Mutating an antibody Fv against a Dyadobacter DNA-binding protein

The starting design was an antibody Fv that could not be placed on its target with confidence. That target was a UPF0278-family DNA-binding protein from Dyadobacter, possibly a single domain of it.

Target: MDQLDSFDRDIHSMTGFIENIENALALLSLDCNADPAVYAELVRNKMDYAGLLEDVKKKREAYIVSRQQNATGKATAATKKEYDRRNKAYLSTRSNYLKPGDN

Starting design: VH: EVQLVESGGGLIQPGGSLRLSCSASEFFSYIDYFTWVRQAPGKGLEWVSIIRPYGRTNYADSVKGRFSISRDDSRNTLYLQMNSLRAEDTAVYYCARLYIGPESPFLAGALDIWGQGTMVTVSS VL: QSALTQPPSASGSPGQSVTISCTGTRSDVALFNSISWYQQHPGKAPKLIISEGSKRPSGVPARFSGSKSGNRASLTVSGLQTEDEADYYCSSASILLSYPVFGTGTKVTVL

Modelled complex:
Amino acid sequence: MDQLDSFDRDIHSMTGFIENIENALALLSLDCNADPAVYAELVRNKMDYAGLLEDVKKKREAYIVSRQQNATGKATAATKKEYDRRNKAYLSTRSNYLKPGDN
Amino acid sequence: EVQLVESGGGLIQPGGSLRLSCSASEFFSYIDYFTWVRQAPGKGLEWVSIIRPYGRTNYADSVKGRFSISRDDSRNTLYLQMNSLRAEDTAVYYCARLYIGPESPFLAGALDIWGQGTMVTVSS
Amino acid sequence: QSALTQPPSASGSPGQSVTISCTGTRSDVALFNSISWYQQHPGKAPKLIISEGSKRPSGVPARFSGSKSGNRASLTVSGLQTEDEADYYCSSASILLSYPVFGTGTKVTVL
């Protein structure tokens, strides 16, 4: 699997987190027994995931730039080594989450 | 399979400092949380600290200001720096992954991977 | 930090069923289906046996089941075996807290 595909799956996952938080917020807004502190904490967590999503999008863009520089021979060995390290870890972890047998 | 191994525990006097390490066999996903959980002898599990990738940290009130969690992605390692140690910090310290499934309808999390633990004893 | 309340002990004979309760707030238990259960044998790390209230990870025997009603989650061990003698913890973790809250623990004895 291409590292761009790995970034795109992380972006998809975090988009799903944000959507599920929005659904929970909508449900709580209709609940007369809802604790306002629970609502406020969900808003805070939505903002945190939005920030993380933007950070991963920036890393994706940096990877695209570094890939273009490698193709032209401009990337440093340290930059390539770091991208290779991250991609290997991501693919291994994602495979564990997606294995058959998870409930 | 991801494996977690803790190290750096030992015997230390009150007021001392100790740094725990948690080595991972593989690099972590950007959506995983990593946490320290401790267990005093004969007692239950107590959450200590949590860190996201590039990220946000949080601490139990009992350790806030004294403990610091960090990660080094180039070494696949999580750290817990423990300062101003007290007798009540005596425990086995576990590192664990908190997995929150993106398809969980309410974003439920679980600690699906645990290390074997490292013992910290704070005694005069 | 808050804790989830469990009975300190439970017991049963081989082949019987044991049920362990885990009681907490509406947000910890009822709203988000966020309860997980852990088994811990002496000297060992905890092991995840139930996630999302009732899901069993691969390799966990079908005799372990989870359920909830209101602010109370339950773990049932049916067909009790001697190797099921261990400490059991519930935990709640969801997007709301971004960190786990643990139950007080239950020692299960097989008679």
């Amino acid at each position: 699997m291409d590292q761009l595909d790995s970034f795109d799956r992380d972006i998809h996952s975090m988009t799903g987190f944000i959507e599920n938080i929005e659904n929970a917020l909508a449900l709580l807004s209709l609940d007369c027994n809802a604790d306002p502190a629970v609502y406020a904490e969900l808003v805070r967590n939505k903002m945190d995931y939005a920030g993380l999503l933007e950070d991963v999008k920036k890393k994706r863009e940096a990877y695209i730039v570094s890939r273009q520089q490698n193709a032209t021979g401009k990337a440093t060995a340290a930059t390539k080594k770091e991208y290779d390290r991250r991609n290997k870890a991501y693919l291994s972890t994602r495979s564990n989450y997606l294995k058959p047998g998870d409930n | 399979e991801v494996q977690l191994v803790e190290s750096g525990g030992g015997l230390i006097q009150p007021g001392g400092s100790l740094r725990l390490s948690c080595s991972a066999s593989e690099f972590f996903s950007y959506i995983d949380y990593f946490t320290w959980v401790r267990q005093a002898p004969g007692k239950g599990l107590e959450w200590v600290s949590i860190i996201r990738p590039y990220g946000r940290t949080n601490y139990a009130d009992s350790v806030k200001g004294r403990f610091s969690i960090s990660r080094d992605d180039s070494r696949n390692t999580l750290y817990l720096q423990m300062n101003s140690l007290r007798a009540e910090d005596t425990a086995v310290y576990y590192c664990a992954r908190l997995y929150i499934g993106p398809e969980s309808p309410f974003l439920a999390g679980a600690l699906d991977i645990w290390g074997q633990g490292t013992m910290v004893t704070v005694s005069s | 930090q808050s804790a989830l309340t469990q009975p300190p002990s439970a017991s049963g004979s081989p082949g019987q069923s044991v049920t362990i309760s885990c009681t907490g707030t509406r947000s910890d238990v009822a709203l988000f289906n966020s309860i997980s259960w852990y088994q811990q044998h002496p000297g060992k790390a905890p092991k995840l046996i139930i996630s999302e209230g009732s899901k069993r990870p691969s390799g966990v025997p079908a005799r372990f089941s989870g359920s909830k009603s209101g602010n109370r989650a339950s773990l049932t061990v049916s067909g009790l075996q001697t190797e099921d003698e261990a400490d059991y913890y519930c935990s709640s973790a969801s997007i709301l807290l971004s960190y786990p809250v643990f139950g007080t623990g239950t020692k299960v004895t097989v008679l």

Every structure and outcome here was computed, and none was measured. Numbering is sequential along each chain; binder residues carry VH or VL, and unprefixed residues are the target's. Each mutant was built on and compared with the incumbent, the best design so far.

Mutant 1. With VH P53V/G101S, the binder was predicted to grip the target better. A defined pose emerged, with VH Val53 in CDR-H2 against Asp48, Tyr49 and Leu52, and VH Ser101 in CDR-H3 grazing Phe17. Valine plausibly suited the largely nonpolar Tyr49 and Leu52 surface, though neither mutation was isolated. This became the incumbent.

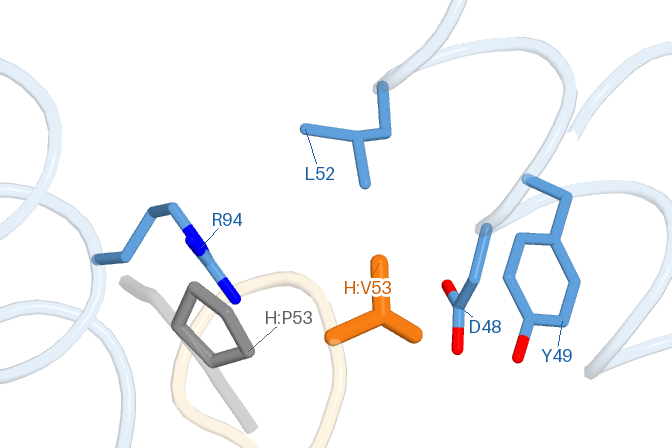
VH P53V near Asp48, Tyr49 and Leu52, with the old binder laid onto the new pose (old side chain gray, new orange, target blue). These views use one predicted model apiece and draw its polar contacts as dashes; the text goes by what most predictions agree on, which may be fewer bonds.

Mutant 2. If the binder took on VH Y54F/P102M/S104G, its engagement was expected to be impaired. No reliable pose remained. VH Tyr54 had hydrogen-bonded to Asp55 and the backbone of Gly51 and Leu52, and phenylalanine lacks its hydroxyl. The backbones of VH Pro102 and VH Ser104 had bonded to Asn20, and more flexible replacements may have loosened that loop.

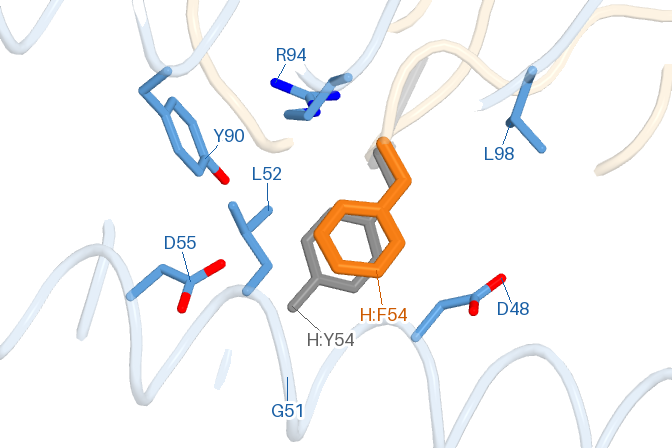
VH Y54F laid onto the earlier pose, near Asp48, Gly51, Leu52 and Asp55.

Mutant 3. VH P105E with VL L97A probably made no difference to predicted binding. The old side chains had only brushed Asn20 and Glu41, respectively, and their replacements made no lasting contact, suggesting that both positions were peripheral. The incumbent stayed.

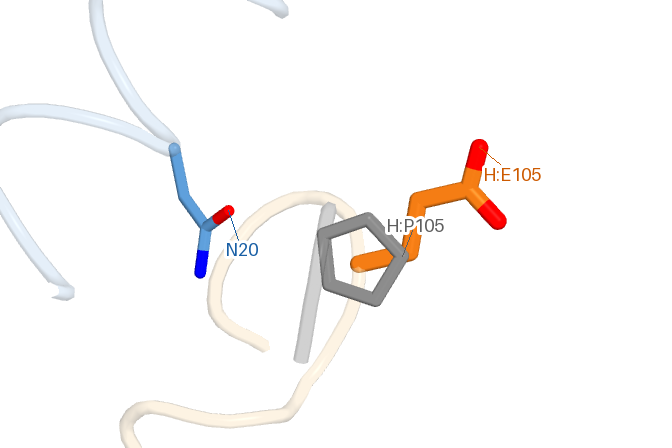
VH P105E beside Asn20.

Mutant 4. Model output for VH Y33L/F106W: improved binding. VH position 33 in CDR-H1 exchanged a hydrogen bond to Tyr49 for a faint touch, and VH Trp106 gave up phenylalanine's contact with Leu27. The binder resettled, taking VH Tyr30 away from Asn87 and Leu91. These losses did not explain the gain. Both mutations were carried forward.

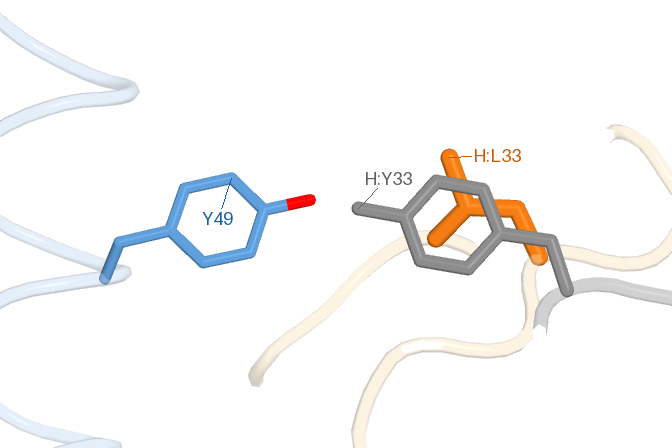
VH Y33L beside Tyr49.

Mutant 5. The predicted effect of VH F28V/L33P/G55Y on binding was detrimental. VH Tyr55 reached Ser95, but the binder moved: VH Tyr30 lost Val56 and its backbone bond to Asp10, and VH Ile31 left Phe17. Adding a proline or removing a glycine restricts the backbone, which may have distorted these loops.

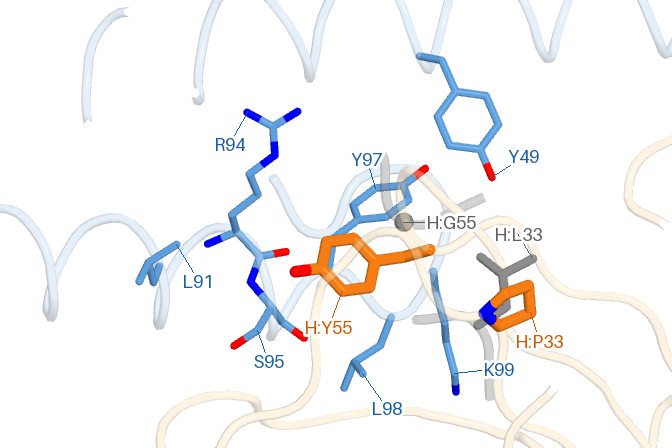
VH G55Y and L33P, with Tyr49, Arg94 and Ser95.

Mutant 6. It seemed that VH F28V/Y30A/Y54S left predicted affinity far lower. VH Tyr30 had lain against Asp10, Leu52, Val56 and Arg94, while alanine held nothing. VH Ser54 bonded to Asp48 but lost tyrosine's contacts with Gly51, Leu52 and Asp55. Removing both rings probably cost too much buried surface for a new salt bridge, from VH Arg56 to Glu41, to offset.

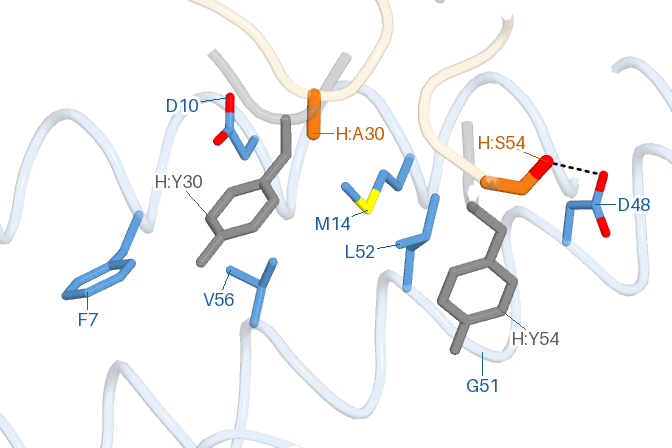
VH Y54S and Y30A, with Asp10, Asp48, Leu52 and Val56.

Mutant 7. With VH L107V and VL P57A/I95L, the modelled grip was better. VH position 107 moved from Asn20 and Ile21 to Phe17. In CDR-L3, VL Leu95 traded Ile21 for closer contact with Asn45, keeping Phe17, Tyr49 and its backbone bond to Asn45. VL position 57 stayed off the target. The reshaped aliphatic side chains may have fitted better around Phe17. This became the incumbent.

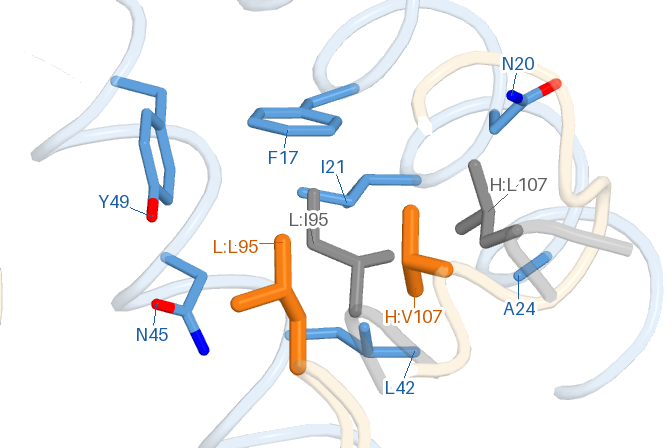
VL I95L and VH L107V, with Phe17, Ile21, Asn45 and Tyr49.

Mutant 8. If the binder took on VH Y54R/P105R and VL L96D, its engagement was predicted to suffer. VH Arg54 kept tyrosine's neighbours and formed a salt bridge with Asp55, while VH Arg105 merely skimmed Asn20. However, VL Asp96 lost Val38 and put a charge against Leu42, a plausible penalty. VH Pro102 also lost its bond to Asn20.

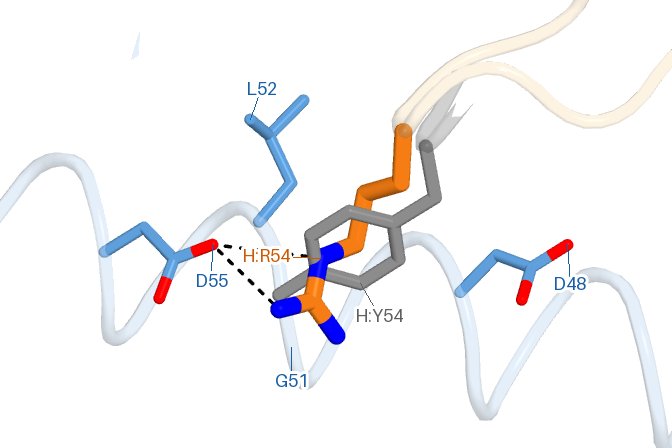
VH Y54R, with Asp48, Gly51, Leu52 and Asp55.

Mutant 9. VH S101T/P102V probably impaired predicted binding, and by a large margin. VH Val102 still met Ser13 and Phe17, but the backbone bond to Asn20 passed to VH Thr101. As the binder moved, VL Leu95 stopped resting against Asn45 and Tyr49. Proline's rigidity may have positioned CDR-H3 in a way that supported the wider interface.

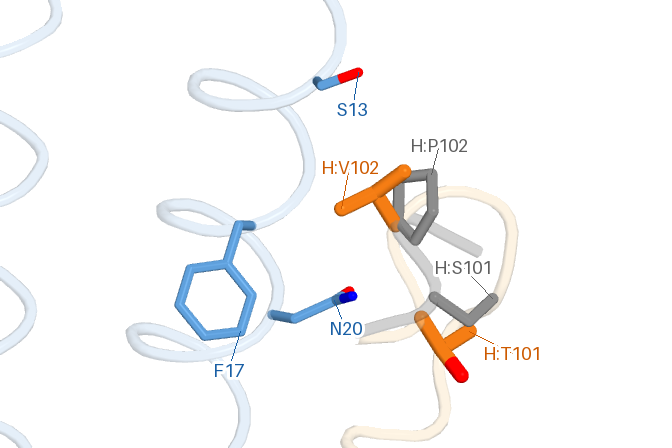
VH P102V and S101T near Ser13, Phe17 and Asn20, with the old binder laid onto the new pose.

Mutant 10. Model output for VH F28M/W106S: essentially unaltered binding. VH position 28 had no persistent contact before or after, and VH Trp106 had only grazed Leu27, so both aromatics appeared dispensable. The incumbent stayed.

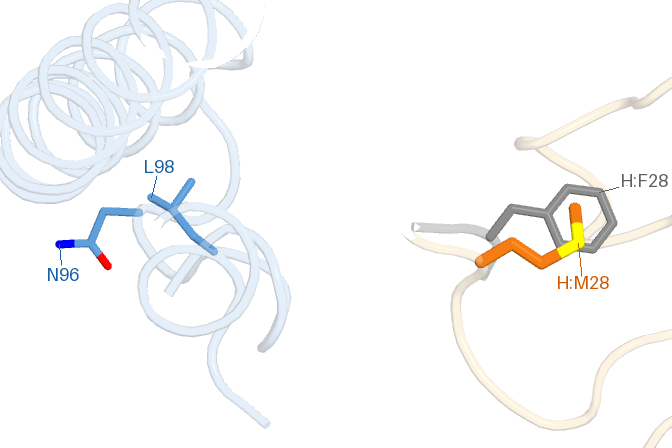
VH F28M, with Asn96 and Leu98.

Mutant 11. The computed effect of VH Y30E/S101G on binding was detrimental. VH Glu30 formed a salt bridge with Lys59 and kept the backbone bond to Asp10, but lost Phe7. VH Gly101 still brushed Phe17, while VH Pro102 slipped off it and VL Leu96 left Val38. Either the missing ring or a looser CDR-H3 could have been responsible.

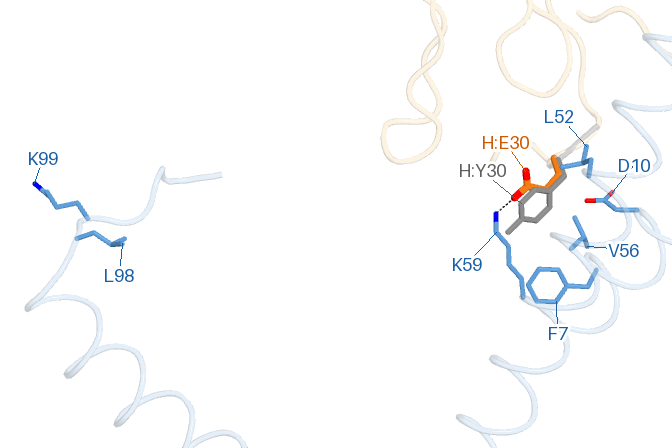
VH Y30E, with Phe7, Asp10, Val56 and Lys59.

Mutant 12. It seemed that VH F27W/F28T/E103D left predicted affinity lower. VH Phe27 had rested against Thr93 and Lys99, contacts that the bulkier tryptophan lost. VH Thr28 only skimmed Ser6 and Asp10, and VH position 103 stayed clear. Across the interface, CDR-L3 loosened at Val38, Glu41 and Asn45, perhaps because the whole Fv had moved.

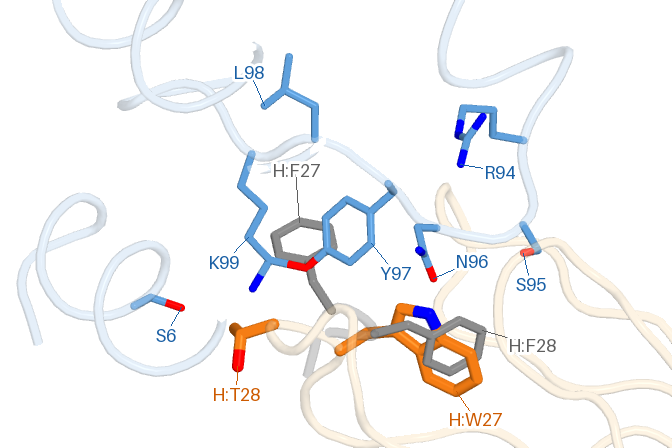
VH F27W and F28T, with Ser6, Arg94 and Lys99.

Mutant 13. With VH Y30E/I31L/L33V, the predicted grip was about the same. VH Glu30 again paired with Lys59, VH Leu31 kept Asp10 and Met14 while exchanging Phe17 for Tyr49, and VH Val33 gave up a marginal touch. Glutamate was thus tolerable in this combination, hinting that S101G contributed to mutant 11's decline. The incumbent stayed.

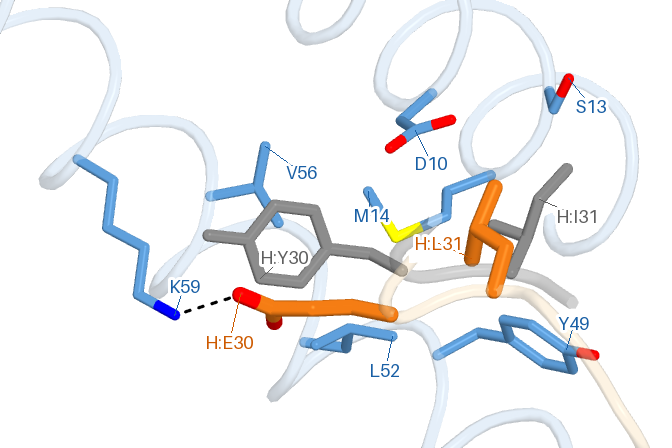
VH Y30E and I31L, with Asp10, Met14, Tyr49 and Lys59.

Mutant 14. If the binder took on VH P105R and VL A30G/P100V, its engagement was expected to be enhanced. VH Arg105 brushed Asn20 as proline had, and neither VL position engaged the target. Elsewhere, VH Arg56 gained a salt bridge with Glu41 and a hydrogen bond to Asn45, so the benefit may have been indirect. All three mutations were carried forward.

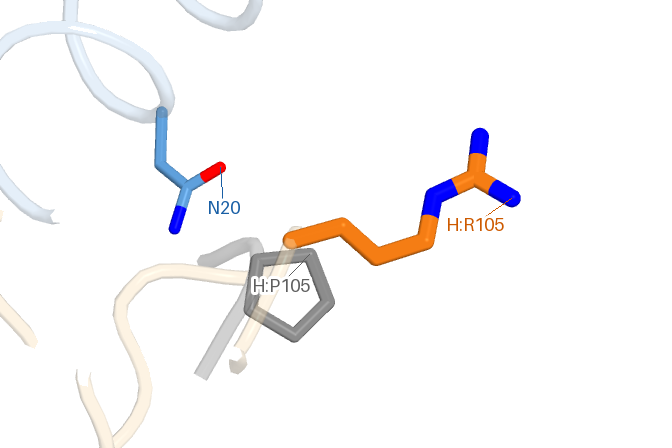
VH P105R beside Asn20.

Mutant 15. VH V53P with VL L96D/S98T probably impaired predicted binding. VH Pro53 retained Tyr49 and Leu52, and VL Thr98 leaned further into Glu41. VL Asp96 gained a backbone bond to Asn45 but left Leu42 for Glu41, a like charge. VH Tyr30 lost Lys59, Leu98 and its bond to Asp10. As in mutant 8, aspartate appeared ill suited to this patch.

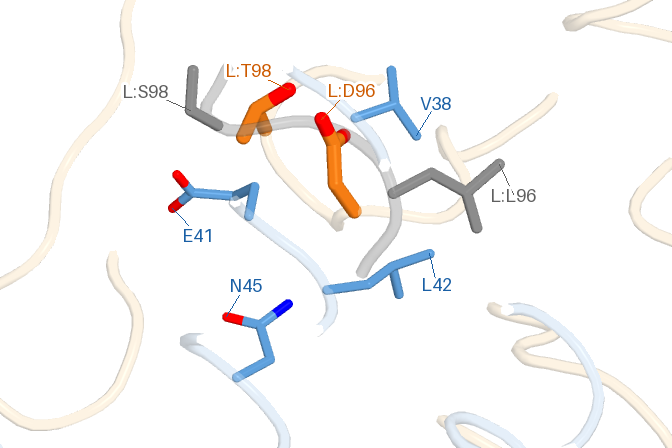
VL L96D and S98T, with Val38, Glu41, Leu42 and Asn45.

The best design was mutant 14, with a confidently modelled interface and far better predicted binding than the start. It carried VH Y33L/P53V/G101S/P105R/F106W/L107V and VL A30G/P57A/I95L/P100V.

Final design: VH: EVQLVESGGGLIQPGGSLRLSCSASEFFSYIDLFTWVRQAPGKGLEWVSIIRVYGRTNYADSVKGRFSISRDDSRNTLYLQMNSLRAEDTAVYYCARLYISPESRWVAGALDIWGQGTMVTVSS VL: QSALTQPPSASGSPGQSVTISCTGTRSDVGLFNSISWYQQHPGKAPKLIISEGSKRASGVPARFSGSKSGNRASLTVSGLQTEDEADYYCSSASLLLSYVVFGTGTKVTVL

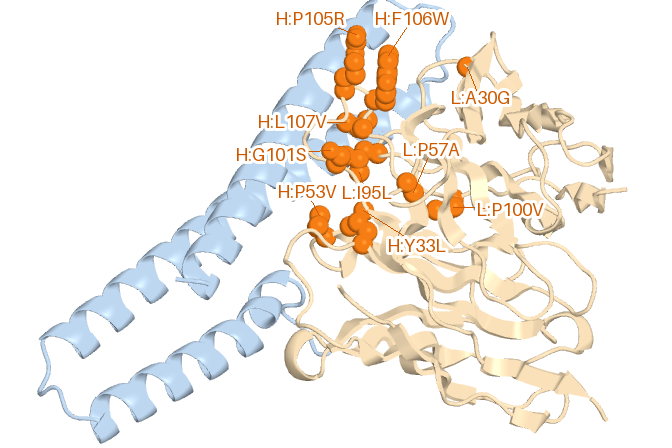
The final complex, with the target pale blue, the binder pale orange and side chains differing from the start as orange spheres.

For this mostly helical site, the predictions favored nonpolar side chains over the hydrophobic surface: VH Ile31 against Met14 and Phe17, VH Val53 against Tyr49 and Leu52, VL Leu95 against Ile21 and Tyr49, and VL Leu96 against Val38 and Leu42. Tyrosine suited VH 30, spanning Phe7, Leu52 and Val56, and VH 54, covering Gly51 and Leu52 while bonding to Asp55. VH Pro102 supplied a rigid contact with Phe17 and a backbone bond to Asn20. Arginines at VH 52, VH 56 and VL 26 complemented the acidic Glu41, Asp48 and Asp31, although those positions were never varied.

The predictions disfavored shrinking both tyrosines, replacing VH Tyr54 or VH Pro102, and placing aspartate at VL 96. Each was tried only alongside other mutations, so individual blame remained an inference. A new salt bridge did not reliably compensate for lost contacts elsewhere, while the peripheral VH 105 and 106 accepted very different side chains.